# Reshaping a minibinder's interface with a xylose isomerase domain protein

The target is a xylose isomerase domain-containing protein from Bacillota: MSKIAGAQLYTVRDYTKTAEDLRTTLQRIKAMGYTTVQASGLWHIPVEELAGIARSLELGIVITHTPFERFVEDLDGVVRDHHALGCSIAGIGGLPVQFRSSEGYGVFAKQFNAIAEELGKQGLKFSYHNHHWEFEKHGGRLGMDVLLEETNPETFLFTLDTYWVQAGGADPAAWIRKLKGRIEAIHLKDMTIIDQNQIMTEVMEGNLNWPEILQACEETGVKWYLVERDNGPTDAFDSLRISYENLKQVGFV

The starting design is a 64-residue minibinder: KSFPDEPSDDDYDEIGLLMAEAVKIYKATKDKDKLLAYFKSQGYTDDEQILRIFKAYFKMMENL

This is the structural model for those sequences.
């Protein structure tokens, strides 16, 4: 089965401030060859308008990032919006800092496991996007291990971010394999060094072990591959185009 | 200013610290006006958004 390259729209967030900006931006992304996207930072656009624009361009919205507080205080709204988008994966972009402790990871896992199970009753899945902070040990356990071990594999998924796993001092391919069955959407984000700083760069333009990462994704059944670059010296649209072209060379569509 | 739909890494840290302090203020005073004044002093002025987000954080932090 061909692997499908998608674009995490956070990459071009500066060009999605209005619905008209979004339409123009998505036209450019479609023209590069992308057929799927992740919606992030787009809730200022009415959901039906967002859905209509994506549909008109034949772009699938396969996952979102949704604000933390909506899962806690407006879960019915999260469900309605995802059904309106035709999107079955509701994601969170990161862990609020006050939960980054031994007790905090446990509390978050318990509460969001219950939220994820409720989403499951509505035909959705929850997906947790890591950073580097989940690879710090608290009481001898990584935050990522607490999240993995204390949540329901059927409904609580992970949006593993390859850059941030590496930044956490861990191996991306090893973690993809460890999370077998728990990753539907992955963030493909590369890392290089410029002037002694870790810098985000285009997929396969940096130092991550892409052959091993992509093999691990195939072995574990990763479905959605979202290209992302949060910051960097390359123009954001050129960044998406370069990454798409690199992935196409290794068999993506 | 308002809270972003997709926080940056720095935003996650900033928002978390703001909410931790806000929880302390609210537990000590039980006063929504003092809570909102704190957020205003930090540049946040959308009272409806503030209270919605604060409610979520307060609920989760009660279990710590």
């Amino acid at each position: 089965m061909s692997k499908i390259a998608g674009a995490q729209l956070y990459t071009v967030r500066d060009y999605t401030k209005t619905a008209e900006d979004l339409r123009t931006t998505l036209q450019r992304i479609k023209a590069m060859g992308y057929t799927t996207v992740q919606a992030s930072g787009l809730w200022h656009i009415p959901v039906e308008e967002l859905a209509g624009i994506a549909r008109s361009l034949e772009l699938g919205i396969v996952i979102t990032h949704t604000p933390f507080e909506r899962f806690v205080e407006d879960l019915d709204g999260v469900v309605r919006d995802h059904h309106a988008l035709g999107c079955s994966i509701a994601g969170i972009g990161g862990l609020p800092v006050q939960f980054r402790s031994s007790e905090g990871y446990g509390v978050f896992a318990k509460q969001f496991n219950a939220i994820a199970e409720e989403l499951g009753k509505q035909g959705l899945k929850f997906s947790y996007h890591n950073h580097h902070w989940e690879f710090e040990k608290h009481g001898g356990r990584l935050g990522m291990d607490v999240l993995l071990e204390e949540t329901n594999p059927e409904t609580f998924l992970f949006t593993l971010d390859t850059y941030w796993v590496q930044a956490g001092g861990a191996d991306p391919a090893a973690w993809i394999r460890k999370l077998k069955g728990r990753i539907e959407a992955i963030h493909l984000k590369d890392m290089t060094i410029i002037d002694q700083n870790q810098i985000m760069t285009e997929v396969m333009e940096g130092n991550l072990n892409w052959p091993e990462i992509l093999q691990a994704c195939e072995e574990t059944g990763v479905k959605w591959y979202l290209v992302e670059r949060d910051n960097g010296p390359t123009d954001a649209f050129d960044s998406l185009r370069i990454s798409y072209e690199n992935l196409k060379q290794v068999g993506f569509v | 200013k308002s809270f972003p739909d997709e926080p940056s890494d720095d935003d996650y840290d900033e928002i978390g610290l703001l909410m931790a302090e806000a929880v302390k203020i609210y537990k000590a005073t039980k006063d929504k006006d003092k809570l909102l004044a704190y957020f205003k002093s930090q540049g946040y002025t959308d009272d409806e958004q503030i209270l919605r987000i604060f409610k979520a954080y307060f609920k989760m932090m009660e279990n710590l």

The binder's opening loop lies against target Tyr10, Trp43 and His65, and its first helix runs past target Trp164, Trp133 and the stretch from Gly93 to Arg100. Its third helix covers a hydrophobic patch formed by target Phe68, Val72, Phe99, Val107, Phe108 and Phe112, bordered by the acidic Glu69 and Glu73.

All structures and binding changes here are computed predictions, not measurements. Each design is made from the best so far, called the working design, and compared with it.

## 1. A56F

Binder Ala56, in the third helix, rests against target Glu69 and Val72. With phenylalanine here, the binder is predicted to bind far less strongly, so alanine stays.

The ring reaches target Phe68 and Phe112, but binder Met60 loses its contact with Phe68, and contacts shift as far away as binder Asp5. The larger side chain probably competes for space that Met60 already fills.

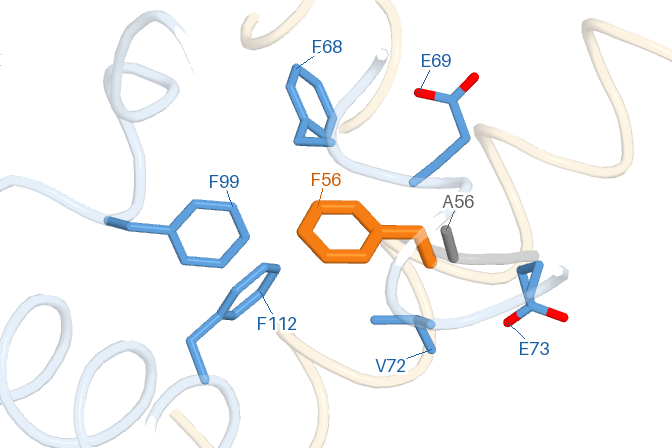
A56F beside target Phe68, Glu69, Val72 and Phe112, with the old side chain gray, the new one orange and target residues blue. Throughout, dashed lines are the polar contacts of just the one model drawn; a bond that most other predictions lack is treated as absent in the text.

## 2. M60W

Binder Met60, a turn further along, nestles among target Phe68, Val72, Phe99, Phe108, Gln111 and Phe112. The modelled interface after M60W is much less stable, and the replacement is dropped.

Tryptophan adds a hydrogen bond to Gln111 but loses Val72. Its broad, rigid ring may be unable to follow the pocket's shape as methionine does.

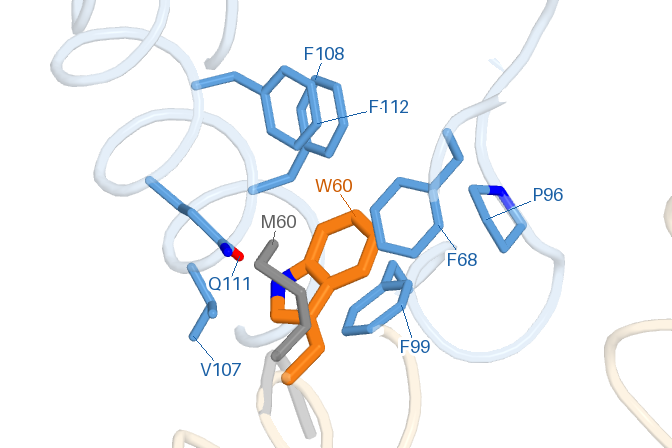
M60W among target Phe68, Phe99, Phe108, Gln111 and Phe112.

## 3. D9A

Binder Asp9, in the first helix, hydrogen-bonds to target His131 and touches Trp164. Should the binder carry D9A, its affinity is expected to rise. The replacement enters the working design.

Alanine gives up the hydrogen bond and sits against both Trp133 and Trp164 of the target. Stripping water from a carboxylate is costly, so a methyl group may suit these aromatic neighbors better.

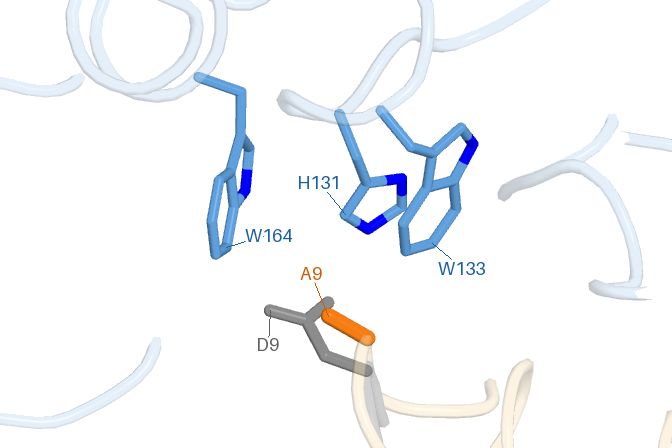
D9A with target His131, Trp133 and Trp164.

## 4. D5K/A56Y/K59M/M60Y

In the binder's opening loop, Asp5 touches target Gly41 and Trp43, hydrogen-bonding to the latter's backbone. Binder Ala56 meets target Glu69 and Val72, Lys59 forms a salt bridge with target Glu73, and Met60 fills the hydrophobic pocket. This variant is predicted to bind far less tightly than the working design and is set aside.

It cannot be placed reliably on the target, so new contacts offer no explanation. Crowding by the tyrosines and the altered charges are possible causes, but none is isolated.

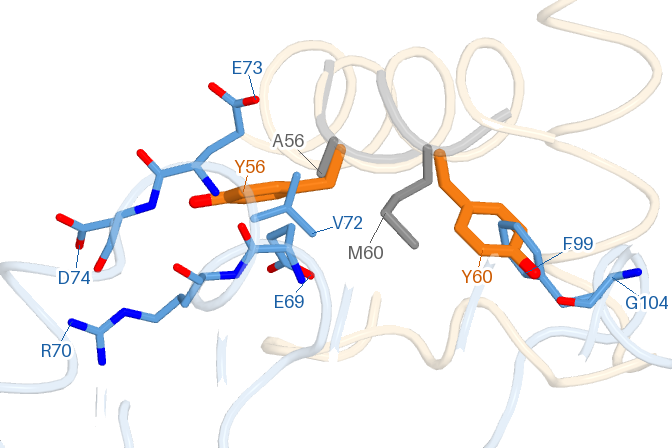
M60Y and A56Y, laid onto the earlier design's pose, near target Glu69, Val72, Glu73 and Phe99.

## 5. Y12N

Binder Tyr12, in the first helix, hydrogen-bonds to the backbone of target Gly93 and Gly94 and lies against Pro96, His131 and Trp133. The modelled complex suggests that Y12N loosens binding, so tyrosine is retained.

Asparagine only grazes target Val97. The opening loop also shifts: binder Pro7 meets target Gly94 and Trp133, while binder Asp5 leaves target Trp43. A short amide probably cannot replace a ring that both fills space and carries a hydroxyl to the target's backbone.

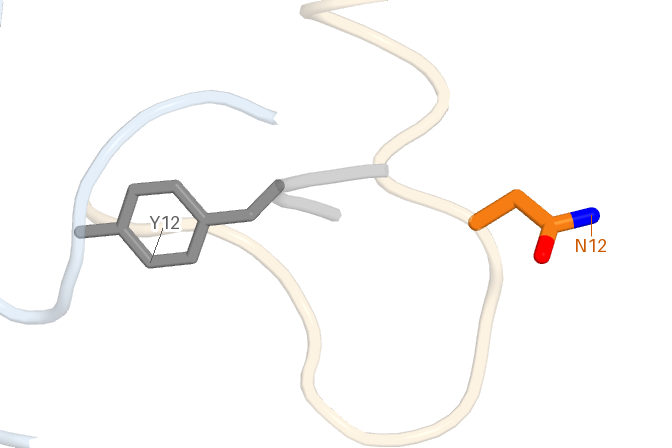
Y12N, with the old binder laid onto the new pose and no target residue close enough to draw.

## 6. N63L

Binder Asn63, at the end of the third helix, touches target Val107. In the model, N63L appears to leave the binder better at binding the target, and it joins D9A in the working design.

Leucine keeps Val107 and also reaches target Gln111. It likely offers a better nonpolar cover for this edge of the patch, and it generally favors a helix more than asparagine does.

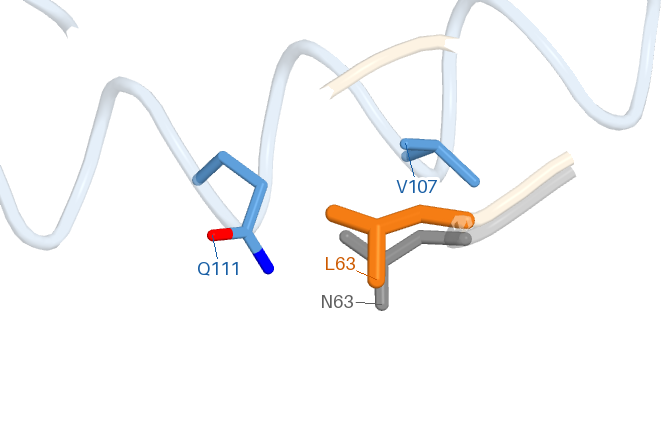
N63L beside target Val107 and Gln111.

## 7. G16A/I53E/K59R/L64I

The backbone of binder Gly16, in the first helix, hydrogen-bonds to target Gln98. Binder Ile53 touches target Glu69, Lys59 pairs with target Glu73, and the terminal Leu64 meets target Phe99 and Val107. With all four replaced, the binder is predicted to bind about as strongly, and the working design stands.

Ala16 touches target Val97, Arg59 keeps the salt bridge, and Ile64 adds target Gly104. Glu53 puts a like charge beside Glu69, which also gains a salt bridge from binder Arg52, while binder Ala9 loses its tryptophan contacts. Gains and losses may cancel.

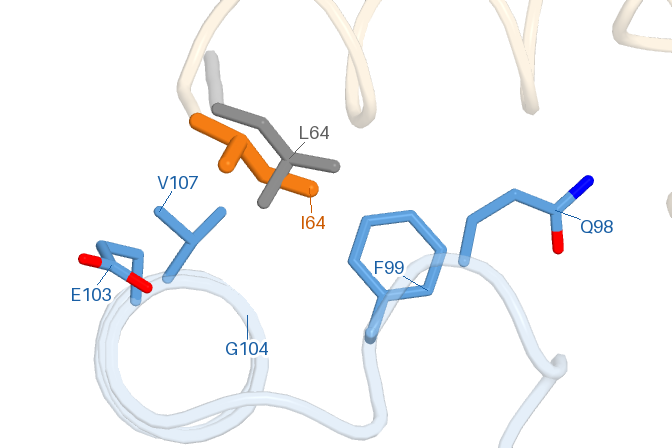
L64I near target Phe99, Gly104 and Val107.

## 8. D5E/E6D/E48D/M60F

Binder Asp5 holds the backbone of target Trp43 and His44, while binder Glu6 touches target Tyr10 and Ser40 and hydrogen-bonds to His65. In the binder's third helix, Glu48 has no lasting target contact and Met60 occupies the pocket. The computed interface after these replacements is about as stable as before, so none is kept.

Glu5 adds hydrogen bonds to the target's Leu42 backbone and His44 side chain, and Asp6 adds one to Ser40. Phe60 retains the pocket contacts, including Val72, except for Phe108. The pocket seems to tolerate a plain phenyl ring, at least in this combination.

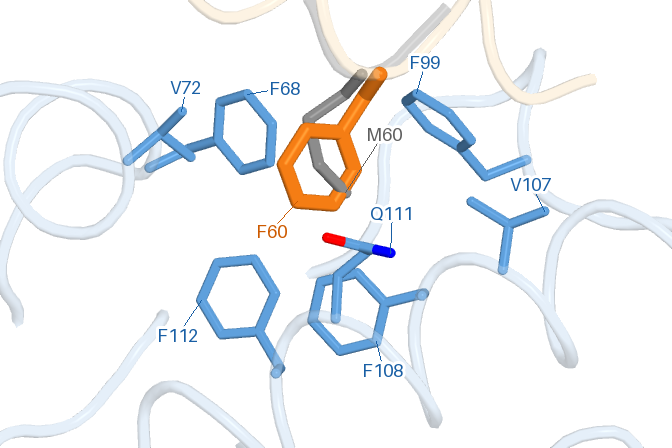
M60F among target Phe68, Val72, Phe99, Gln111 and Phe112.

## 9. I53V

Binder Ile53, in the third helix, leans on target Glu69. Should the binder carry valine instead, its predicted affinity holds roughly steady. The working design is unchanged.

Valine makes the same contact, which suggests that isoleucine's extra carbon contributes little.

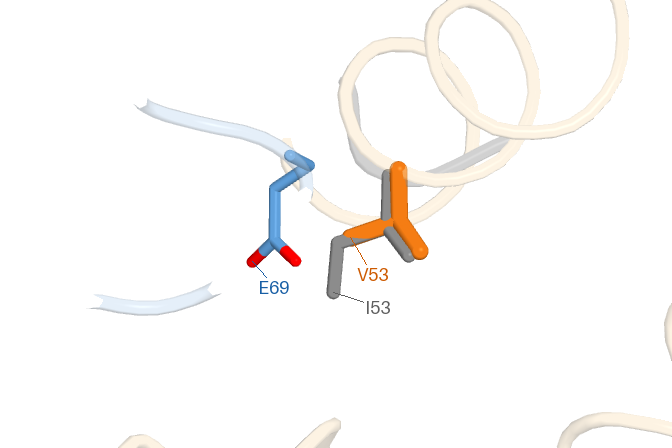
I53V beside target Glu69.

## 10. L63V

Binder Leu63 spans target Val107 and Gln111. The L63V variant is computed to bind less tightly than the working design, so leucine remains.

Valine touches Val107 alone, as the original asparagine did. Nonpolar character is apparently not enough: reach seems to matter, and valine's branching next to the backbone may also suit the helix less well.

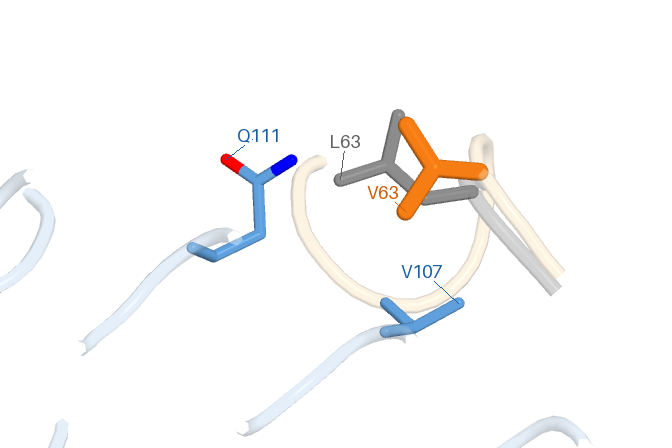
L63V beside target Val107 and Gln111.

## 11. A20I/K32I/I53V/Y57H

Binder Ala20, in the first helix, only brushes target Gln98, and Lys32, in the second, has no regular partner on the target. Binder Ile53 meets target Glu69, and Tyr57 lies against target Phe68 and Pro96. The modelled complex suggests that these replacements together tighten binding, and all four are carried forward.

Ile20 now rests against Gln98, and His57 hydrogen-bonds to it while keeping the old ring's contacts. Val53 still meets Glu69, and Ile32 stays off the interface. Binder Tyr12 also gains target Leu95 and Pro96, plus a backbone-to-backbone hydrogen bond with Val97. A closer fit along this stretch may explain the gain, but no single replacement can be credited, and I53V alone made little difference.

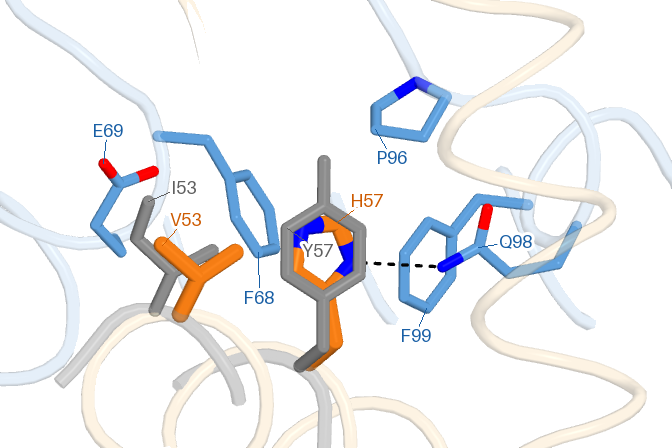
Y57H and I53V with target Phe68, Glu69, Pro96 and Gln98.

## 12. K30N

Binder Lys30 sits in a loop without any persistent target contact. In the model, K30N leaves the binder no better or worse at binding, and it is not adopted.

Asparagine finds no partner either, as might be expected away from the interface.

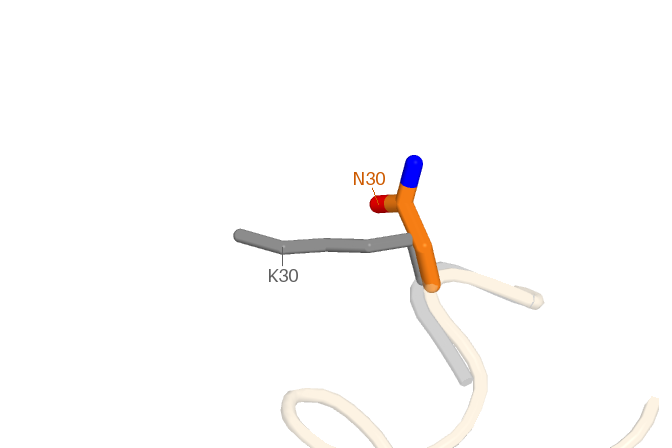
K30N, with no target residue near enough to draw.

## 13. E6D

Binder Glu6 fits against target Tyr10, Ser40 and His65, hydrogen-bonding to the histidine. With E6D alone, the binder is predicted to bind about as strongly, so glutamate stays.

Aspartate preserves these contacts and adds a hydrogen bond to Ser40. Either acid seems to serve, and an extra hydrogen bond need not bring a net gain, since it often replaces one made with water.

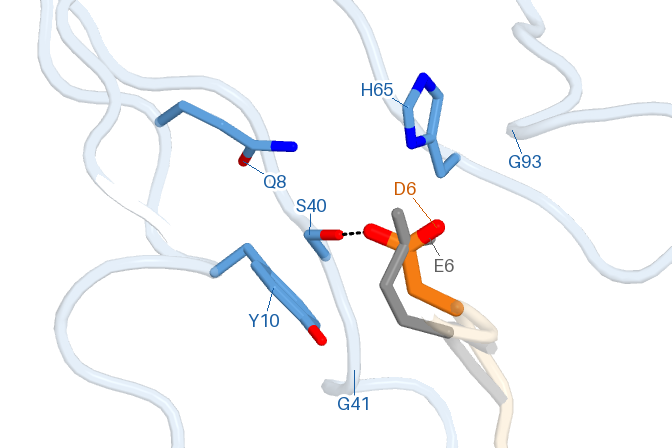
E6D among target Tyr10, Ser40 and His65.

## 14. M60H

Binder Met60 contacts the target's phenylalanine cluster along with Val72 and Gln111. The predicted interface after M60H is far less stable, and methionine is kept.

Histidine touches only target Phe99 and Val107, while binder Ala56 picks up target Phe68. The polar ring probably leaves the hydrophobic pocket poorly filled. Like tryptophan, and unlike phenylalanine, it loses Val72.

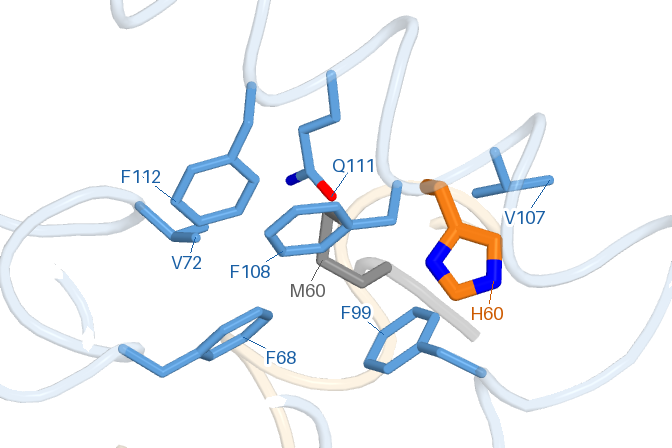
M60H with target Phe68, Val72, Phe99, Val107 and Phe112.

## 15. D5N/E6K/A56T/L63F

Binder Asp5 and Glu6 hydrogen-bond to the target's Trp43 backbone and His65, respectively. Binder Ala56 sits against target Glu69 and Val72, and Leu63 against target Val107 and Gln111. Should the binder carry all four replacements, its affinity is expected to fall sharply. None is taken up.

Asn5 and Lys6 lose those hydrogen bonds, although Lys6 forms a salt bridge with target Glu228. Thr56 extends to target Glu73, binder Lys55 loses its salt bridge there, and binder Met60 loses target Phe108. Phe63 keeps leucine's partners. A loosened loop or a crowded third helix could be responsible, and this design cannot separate them.

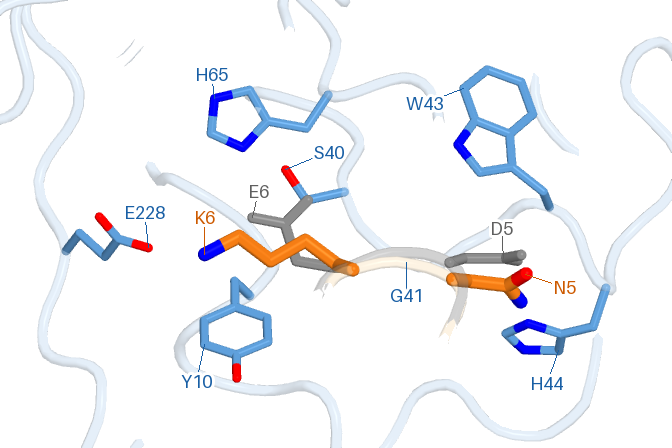
E6K and D5N near target Tyr10, Trp43, His65 and Glu228.

## 16. I20T

Binder Ile20 lies against target Gln98. The I20T variant is predicted to bind about as tightly as the working design, which keeps isoleucine.

Threonine makes only glancing contact with Gln98. Close packing here therefore seems dispensable, and is unlikely by itself to explain the gain in design 11.

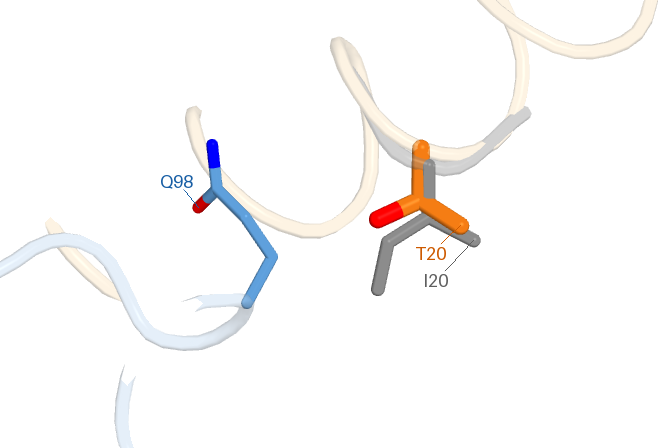
I20T beside target Gln98.

## 17. R52N

Binder Arg52, in the third helix, just skims target Glu69. The modelled complex suggests that R52N leaves binding essentially unchanged, so arginine remains.

Asparagine is similarly peripheral. Arginine forms no steady salt bridge in the working design, which may be why removing its charge costs little.

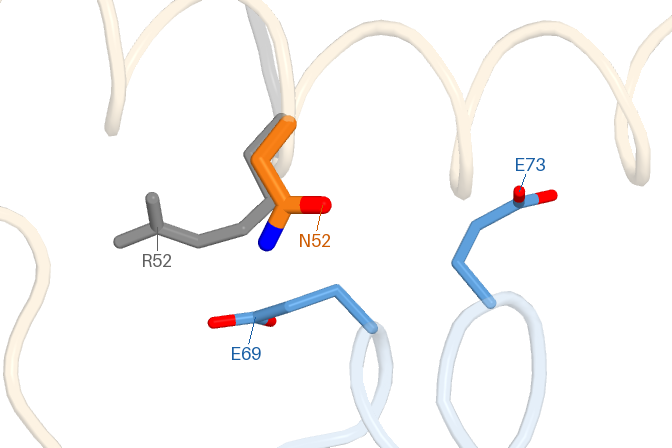
R52N near target Glu69 and Glu73.

## 18. I20T/A56H/H57M/M61H

Binder Ile20 touches target Gln98, and Ala56 meets target Glu69 and Val72. Binder His57 lies on target Phe68 and Pro96 and hydrogen-bonds to Gln98, while binder Met61 covers target Gln98 and Phe99. In the model, these replacements leave the binder far worse at binding, and they are discarded.

No dependable arrangement of the complex emerges, so contacts cannot explain the loss. I20T alone was neutral, which points toward the third helix. Crowding at position 56 would fit earlier designs, but is not isolated here.

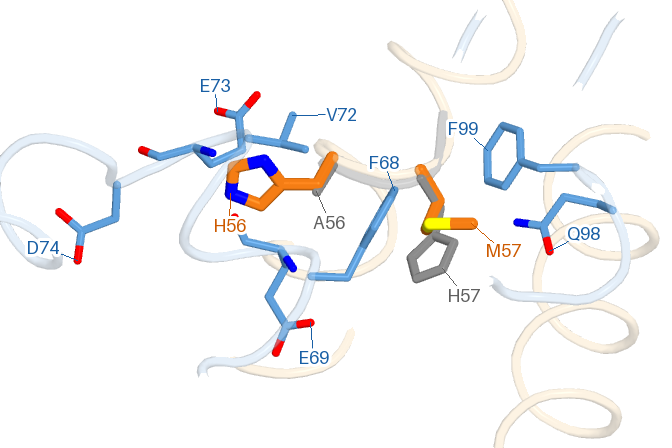
H57M and A56H, laid onto the earlier design's pose, near target Phe68, Glu69, Val72 and Gln98.

## The resulting binder

The best overall is design 11, which carries D9A/A20I/K32I/I53V/Y57H/N63L and is predicted to bind far more strongly than the start, with a confidently modelled interface.

Its sequence is: KSFPDEPSADDYDEIGLLMIEAVKIYKATKDIDKLLAYFKSQGYTDDEQILRVFKAHFKMMELL

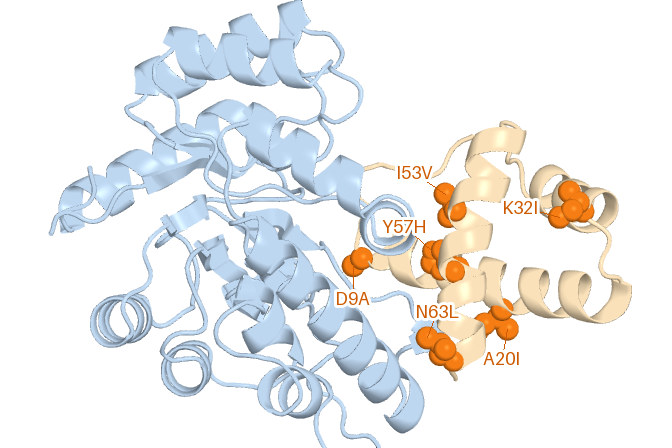
The whole final complex, with the target pale blue, the binder pale orange and side chains that differ from the start as orange spheres.

## What this target wants from a binder

The predictions favor a third helix that fits the hydrophobic patch without crowding it. Binder position 60 suits methionine, with phenylalanine tolerated in one combination, while tryptophan and histidine are strongly disfavored. Position 56 is best left as alanine: every design with a larger residue fares much worse, although only phenylalanine is tested alone. Position 63 favors leucine over asparagine or valine. Alongside, binder Lys55 and Lys59 pair with target Glu73.

In the first helix, the predictions favor alanine over aspartate at position 9, against the target's tryptophans, and tyrosine over a short amide at position 12. Binder Ile20 and His57 meet target Gln98, but their predicted benefit is seen only as part of a group. In the opening loop, acids of either length appear acceptable at positions 5 and 6, whereas designs that remove them, among other replacements, fare poorly.

The single replacements at binder positions 20, 30, 52 and 53 change little. The main things to avoid are bulk at 56, a polar or oversized ring at 60, and loss of the tyrosine at 12.